Researcher: What surface does this 74-residue minibinder cover on its target, a DUF2383 domain-containing protein from the Bacteroidota/Chlorobiota group?

The target sequence is MSSLNTLERLIEEELDAMEAHQEEEEKVGDPKLKLVFHRLAELRAQGVAALQSYLNEVRPIAEVTRQINEMF

The starting binder is SAQELLAALVYLQVKVRVLKKNPSDELYEEVVNEIKSTIKEVKKFEKESDNPKDKEEAGKIAAALVKLLKKVLN

Here is the predicted structure of the unmutated complex.
């Protein structure tokens, strides 16, 4: 169970980083830099989806669904 | 894949948080359009997939996207 708690915390950290990238994208004026932040946020989202897919396989689906709903 | 669609859902859920913290007409229109476009992609994947688990996951993702859209429009 401690490894599952570590993965849950990692997901939270990735979501926070994703939010920061999306906020930076909105702030910067240079289109090339906007695209960099857009891509960084997309990569974070892919990582979160991969971690959640793994958690779905090792935990009851109801617990994983609850975690996602609580974050949003 | 279903995992790619889950990534798209997560991306948009966080983007709605950013919109709420930094409201603008341009960002609002962008977010609404992206959610609508993603719903179409998810429903297409659900219809075309032969895998029952992928169909089920796509249905859940589509439902979450519709709920997210309602939250933004409200």
């Amino acid at each position: 169970m401690s490894s599952l708690n570590t993965l849950e915390r990692l997901i939270e950290e990735e979501l926070d980083a994703m939010e920061a990238h999306q906020e930076e994208e909105e702030k910067v004026g240079d289109p090339k830099l906007k695209l960099v932040f857009h891509r960084l946020a997309e990569l974070r989202a892919q990582g979160v989806a991969a971690l959640q897919s793994y958690l779905n396989e090792v935990r009851p689906i109801a617990e994983v669904t609850r975690q996602i709903n609580e974050m949003f | 894949s279903a995992q790619e669609l889950l990534a798209a859902l997560v991306y948009l859920q966080v983007k709605v948080r950013v919109l709420k913290k930094n409201p603008s007409d341009e960002l609002y229109e962008e977010v609404v359009n992206e959610i609508k476009s993603t719903i179409k992609e998810v429903k297409k994947f659900e219809k075309e997939s032969d895998n029952p688990k992928d169909k089920e996951e796509a249905g859940k993702i589509a439902a979450a996207l519709v709920k997210l859209l309602k939250k933004v429009l409200n």

Modeller: It covers two helical stretches, mainly using its own first helix. One is rich in glutamate, with target Glu19, Glu23 and Glu26 around Gln22. The other offers small hydrophobic side chains, including Ala45, Val48 and Ala49. The structures here are computed rather than measured, so every effect on binding is a prediction. Each variant is compared with the reference, the best design so far.

Researcher: In the binder's first helix, Val10 touches target Met18 and Val48, and Val14 touches Met18, Glu19 and Gln22. Is predicted binding better after V10L/V14Y, or not?

Modeller: Not. It's far worse, and the variant finds no reliable placement. Both side chains grow, and crowding by the tyrosine is a plausible cause, though the two aren't tested separately.

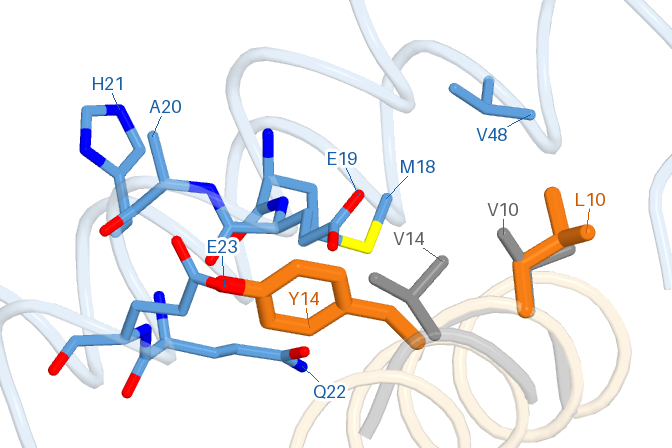
V10L/V14Y overlaid on the reference pose near target Met18, Glu19, Gln22 and Val48, with old side chains gray, new ones orange and target residues blue. The close-ups each come from a single predicted structure, whose polar contacts are dashed; the text counts only contacts that most of the models share.

Researcher: Binder Lys15 lies against target Gln22, with a backbone hydrogen bond, while Glu41 in the second helix has no lasting target contact. Could K15R/E41A cost the binder some predicted grip?

Modeller: Yes, the modelled grip loosens greatly. Arg15 keeps those contacts and adds a salt bridge to target Glu26, Ala41 stays off the target, and binder Gln3 loses target Ala50. The contacts don't explain so large a drop.

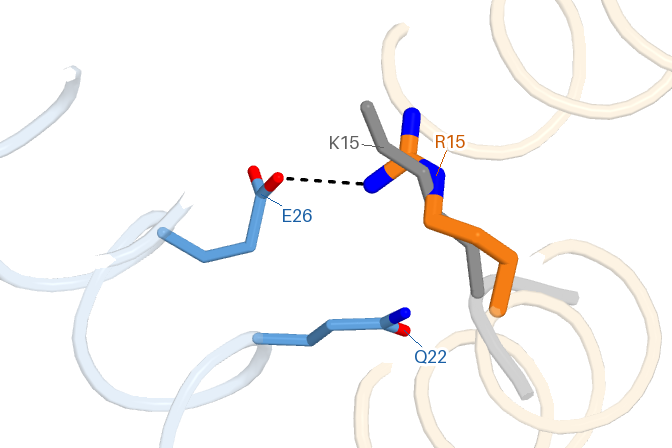
K15R with target Gln22 and Glu26.

Researcher: Binder Val18 meets target Glu19 and Glu23, and Leu27, in the second helix, meets Glu26. What would you expect V18R/L27F to do to binding strength?

Modeller: Probably nothing. Arg18 adds a hydrogen bond to target Gln22 and a salt bridge to Glu26, and binder Arg17 reaches target Glu12 and Leu15. But Phe27 only grazes Glu26, and binder Lys15 loses its hydrogen bond. Gains and losses may cancel, and the reference stays.

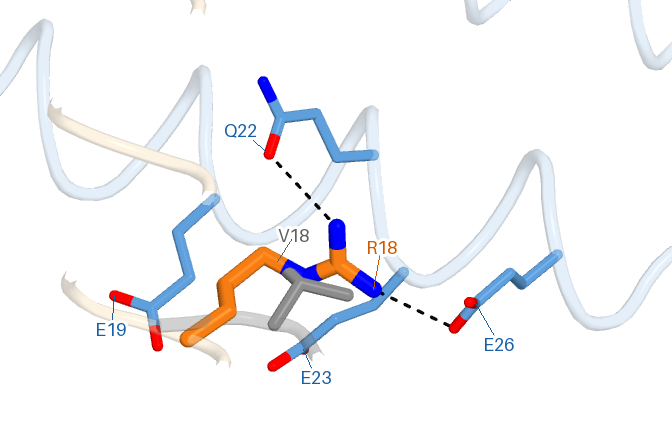
V18R with target Glu19, Gln22, Glu23 and Glu26.

Researcher: Binder Ala7 rests against target Ala45 and Gln46, and Lys15 against Gln22. Classify A7W/K15L by predicted affinity: enhancing, reducing or neutral.

Modeller: Strongly affinity-reducing in the prediction, with no dependable binding arrangement. Tryptophan may not fit where alanine sits close to the target helix, and leucine removes a positive charge near acidic residues. Either could be responsible.

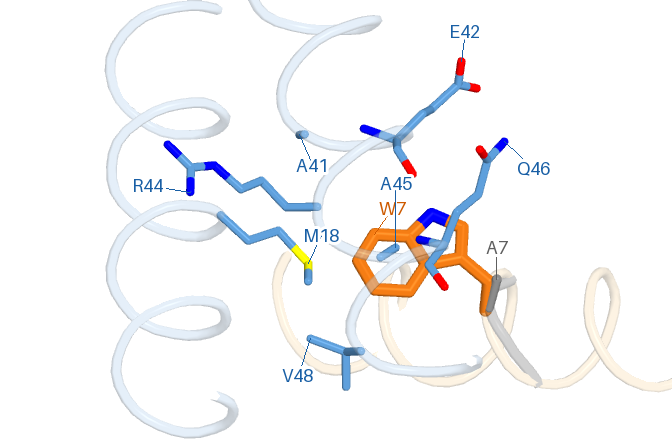
A7W overlaid on the reference pose near target Glu42, Ala45 and Gln46.

Researcher: K15L/V18K changes the binder's Lys15, beside target Gln22, and Val18, beside Glu19 and Glu23. Is modelled binding better, or not?

Modeller: Not. It's predicted to be much worse, and the binder's position is uncertain. Since position 18 tolerates arginine in another variant, suspicion falls on losing Lys15.

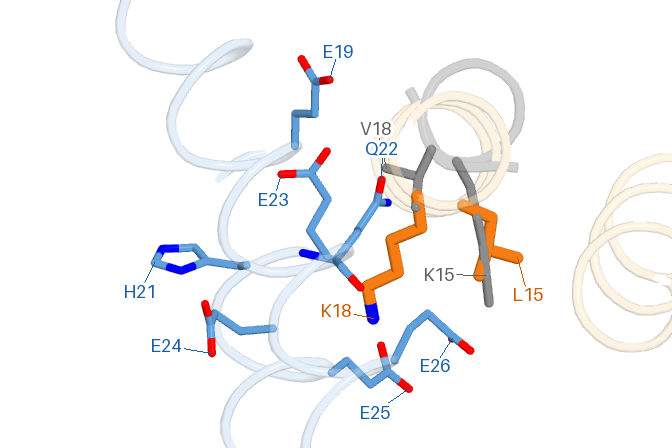
K15L/V18K overlaid on the reference pose near target Glu19, Gln22, Glu23 and Glu26.

Researcher: Could A7E/L27F cost any predicted grip, given that binder Ala7 touches target Ala45 and Gln46, and Leu27 touches Glu26?

Modeller: Yes, the computed grip loosens sharply. Glu7 only brushes target Gln46 and Ala49, and Phe27 makes no steady contact. L27F also appears in a neutral variant, so the likelier problem is a longer, charged side chain in alanine's close-fitting spot.

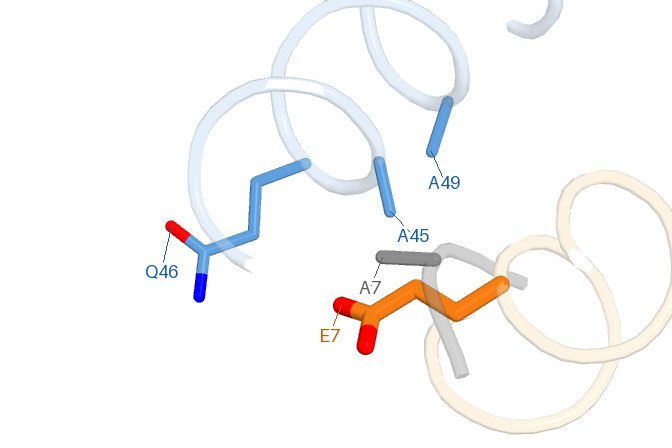
A7E with target Ala45, Gln46 and Ala49.

Researcher: Binder Lys21 forms salt bridges with target Glu19 and Glu23, and Leu27 leans on Glu26. What do you expect from K21E/L27K?

Modeller: Probably much weaker binding. Lys27 gains a salt bridge to target Glu26, but Glu21 now faces two carboxylates. Turning attraction into repulsion there likely outweighs the gain.

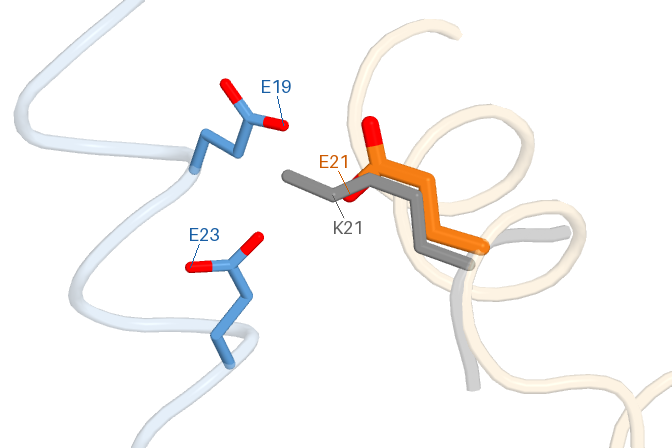
K21E with target Glu19 and Glu23.

Researcher: Binder Lys15 contacts target Gln22, and Asn22, in a binder loop, just skims Glu23. How would you classify the predicted effect of K15E/N22Y?

Modeller: Strongly affinity-reducing, as modelled, and no convincing complex emerges. Glutamate at 15 brings negative charge toward an acidic surface, a plausible cause, although the bulky tyrosine could contribute.

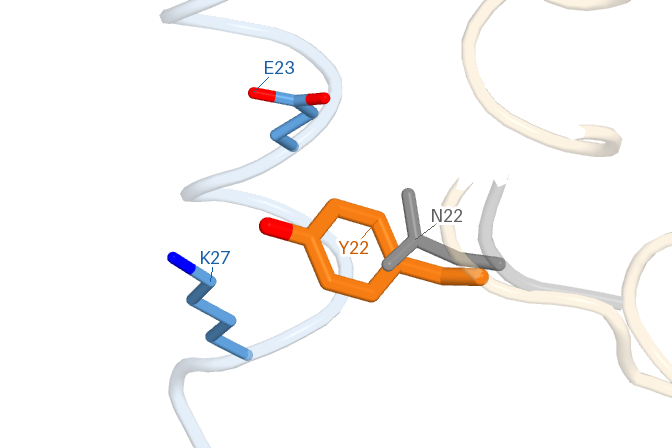
N22Y overlaid on the reference pose near target Glu23 and Lys27.

Researcher: In the first helix, binder Leu6 touches target Ala49, and Arg17 forms a salt bridge with Glu19. Is predicted binding better after L6F/R17L?

Modeller: No, far worse, with no trustworthy placement. The ring at 6 may be too bulky, or leucine at 17 may suit the neighbouring glutamate poorly because it offers no polar group.

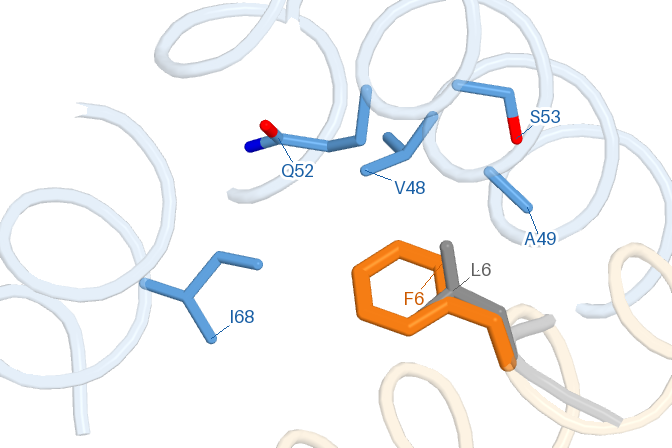
L6F overlaid on the reference pose near target Val48, Ala49, Gln52 and Ser53.

Researcher: Binder Gln3 touches target Ala49 and Ala50, and Val14 touches Met18, Glu19 and Gln22. Could Q3L/V14G cost some predicted grip?

Modeller: No, the modelled grip tightens, and this becomes the reference. Leu3 keeps only Ala49, Gly14 hardly reaches its neighbours, and binder Arg17 now lies against target Glu19, while Lys15 loses its hydrogen bond. Glycine usually destabilizes helices, but here it may let the two surfaces settle together. Leucine may also suit the alanine better, so neither mutation gets sole credit.

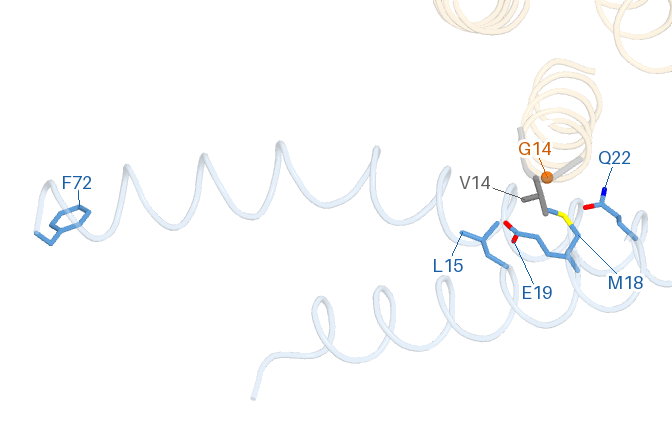
V14G with target Leu15, Met18, Glu19 and Gln22.

Researcher: Binder Leu5 in the first helix and Ser37 in the second make no steady target contact. What would you expect L5H/S37D to do to binding?

Modeller: Probably nothing. Neither new side chain engages the target, which likely explains the indifference. The mutations aren't kept.

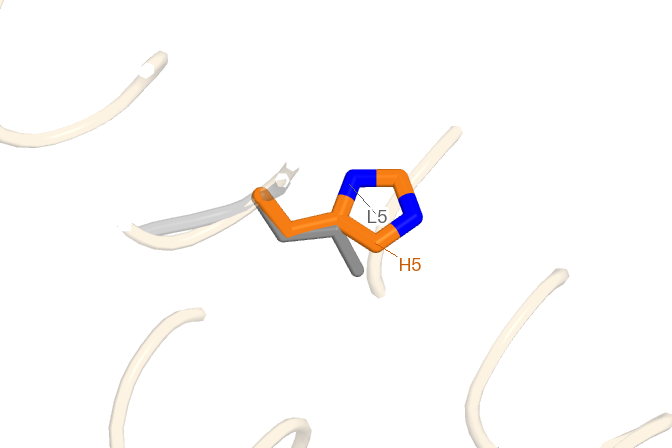
L5H, with no target residue close enough to draw.

Researcher: Binder Tyr11 lies among target Gln22, His38, Ala41 and Glu42, with a hydrogen bond to His38 and a backbone one involving Gln22. Gly14 scarcely meets Met18, Glu19 and Gln22. Classify Y11T/G14V by predicted affinity.

Modeller: Strongly affinity-reducing in the model, with no well-defined docking. Valine at 14 is compatible with the starting complex, so the main suspect is threonine, which seems too short to bridge the target's helices as the ring does.

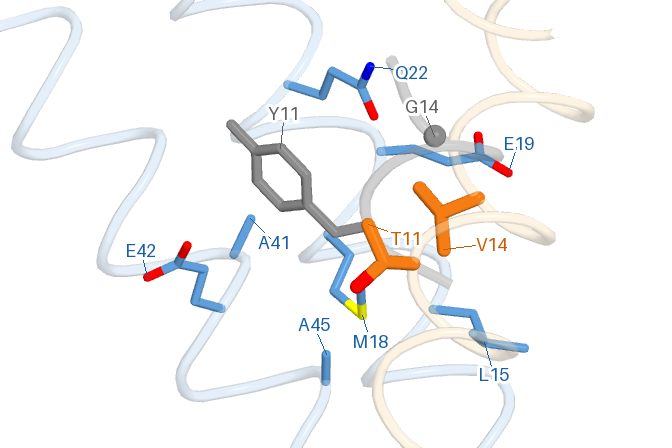
Y11T/G14V with target Met18, Glu19, Gln22, Ala41, Glu42 and Ala45.

Researcher: Binder Leu6 touches target Ala49, and Leu27 touches Glu26. Is modelled binding better after L6T/L27F, or not?

Modeller: Not better; it's predicted to be about the same. Both new residues keep those partners, and binder Lys15 regains its backbone hydrogen bond with Gln22. These outer positions seem to allow some variety. The reference stays.

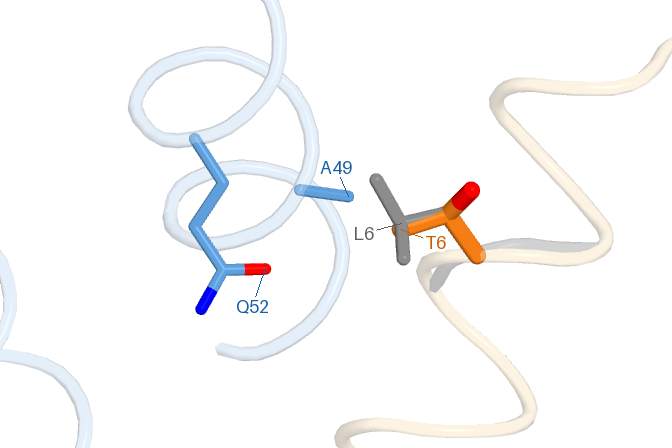
L6T with target Ala49 and Gln52.

Researcher: Binder Val10 now touches target Met18, Ala45 and Val48, while Arg17 lies along Glu19 and pairs with its charge. Could V10M/R17N cost any predicted grip?

Modeller: No, the computed grip stays about as before, so the reference stands. Met10 meets target Val48 and Gln52, and Asn17 hydrogen-bonds to Glu19, though binder Tyr11 loses its packing with His38. A neutral polar group can apparently stand in for that salt bridge.

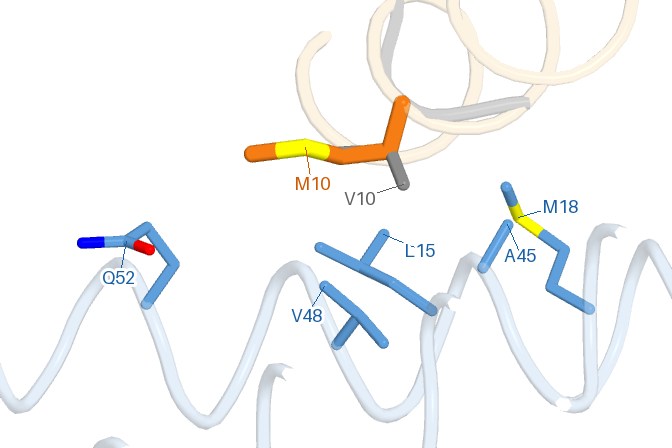
V10M with target Met18, Ala45, Val48 and Gln52.

Researcher: Binder Tyr11 spans target Gln22, His38, Ala41 and Glu42, and Lys21 has a salt bridge to Glu23. What would you expect Y11L/K21R to do to binding strength?

Modeller: Probably weaken it greatly. The binder shifts, and Leu11 picks up target Met18 and Ala45 but loses His38. Binder Lys15 leaves Gln22, while Arg21 pairs with both Glu19 and Glu23. Since the charge at 21 is preserved, losing the aromatic ring is the likelier cause.

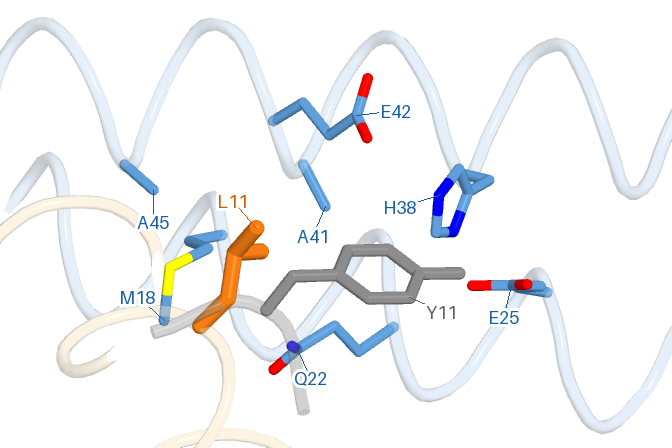
Y11L with target Met18, Gln22, His38, Ala41, Glu42 and Ala45.

Researcher: Binder Tyr11 has those same neighbours, including its hydrogen bond to target His38, while Lys71 in the third helix has no lasting target contact. Classify Y11F/K71E by predicted affinity.

Modeller: Affinity-enhancing, as predicted, and it becomes the reference. Phe11 gives up the hydrogen bond to His38 but keeps the packing and adds target Ala45. The ring seems to matter more than the hydroxyl. Glu71 stays off the target, though an indirect contribution is possible.

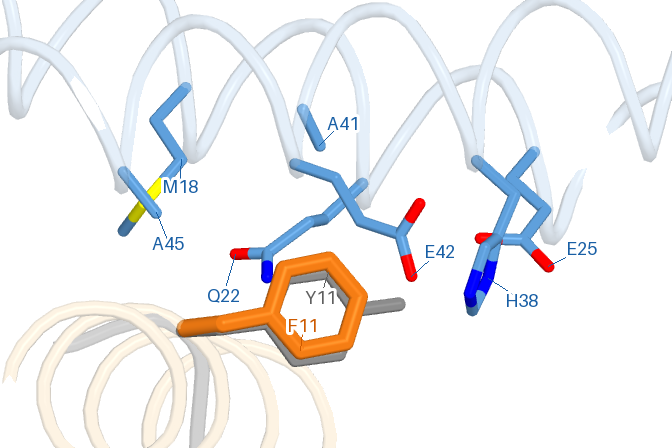
Y11F with target Gln22, His38, Ala41, Glu42 and Ala45.

Researcher: Which design comes out best overall?

Modeller: The one carrying Q3L/Y11F/V14G/K71E. It has a confidently modelled interface and is predicted to bind better than the start.

Its sequence is SALELLAALVFLQGKVRVLKKNPSDELYEEVVNEIKSTIKEVKKFEKESDNPKDKEEAGKIAAALVKLLKEVLN

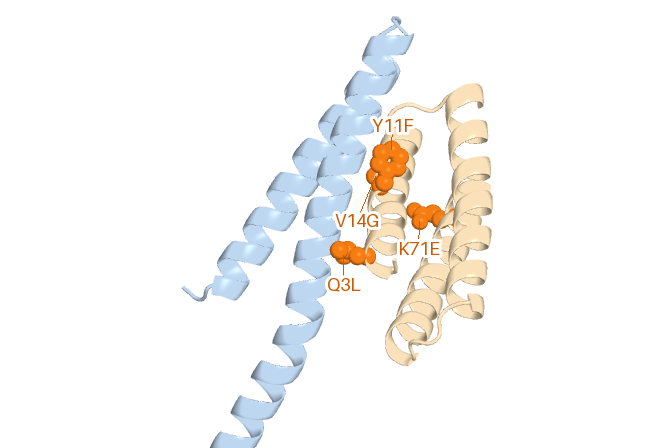
The final complex, with the target pale blue, the binder pale orange and side chains that differ from the start as orange spheres.

Researcher: What does this target want from a binder?

Modeller: The predictions favor an aromatic ring at binder position 11, between target Gln22 and the stretch from His38 to Ala45. Around it they favor small residues, alanine at 7 and glycine at 14, with valine or methionine at 10 against target Val48. Leucines at 3 and 6 cover target Ala49, and threonine also serves at 6.

Along the acidic stretch they favor lysine at binder position 15, which reaches target Glu25 and Glu26 in the final design, and positive charge at 21, facing Glu19 and Glu23. Position 17 takes arginine or asparagine beside Glu19.

They disfavor bulk at 7 or 14, negative charge at 7, 15 or 21, and threonine or leucine in place of the ring at 11. Even arginine at 15 appears in a much poorer variant, so an extra salt bridge is no guarantee. Because the mutations come in pairs, each of these preferences remains an inference.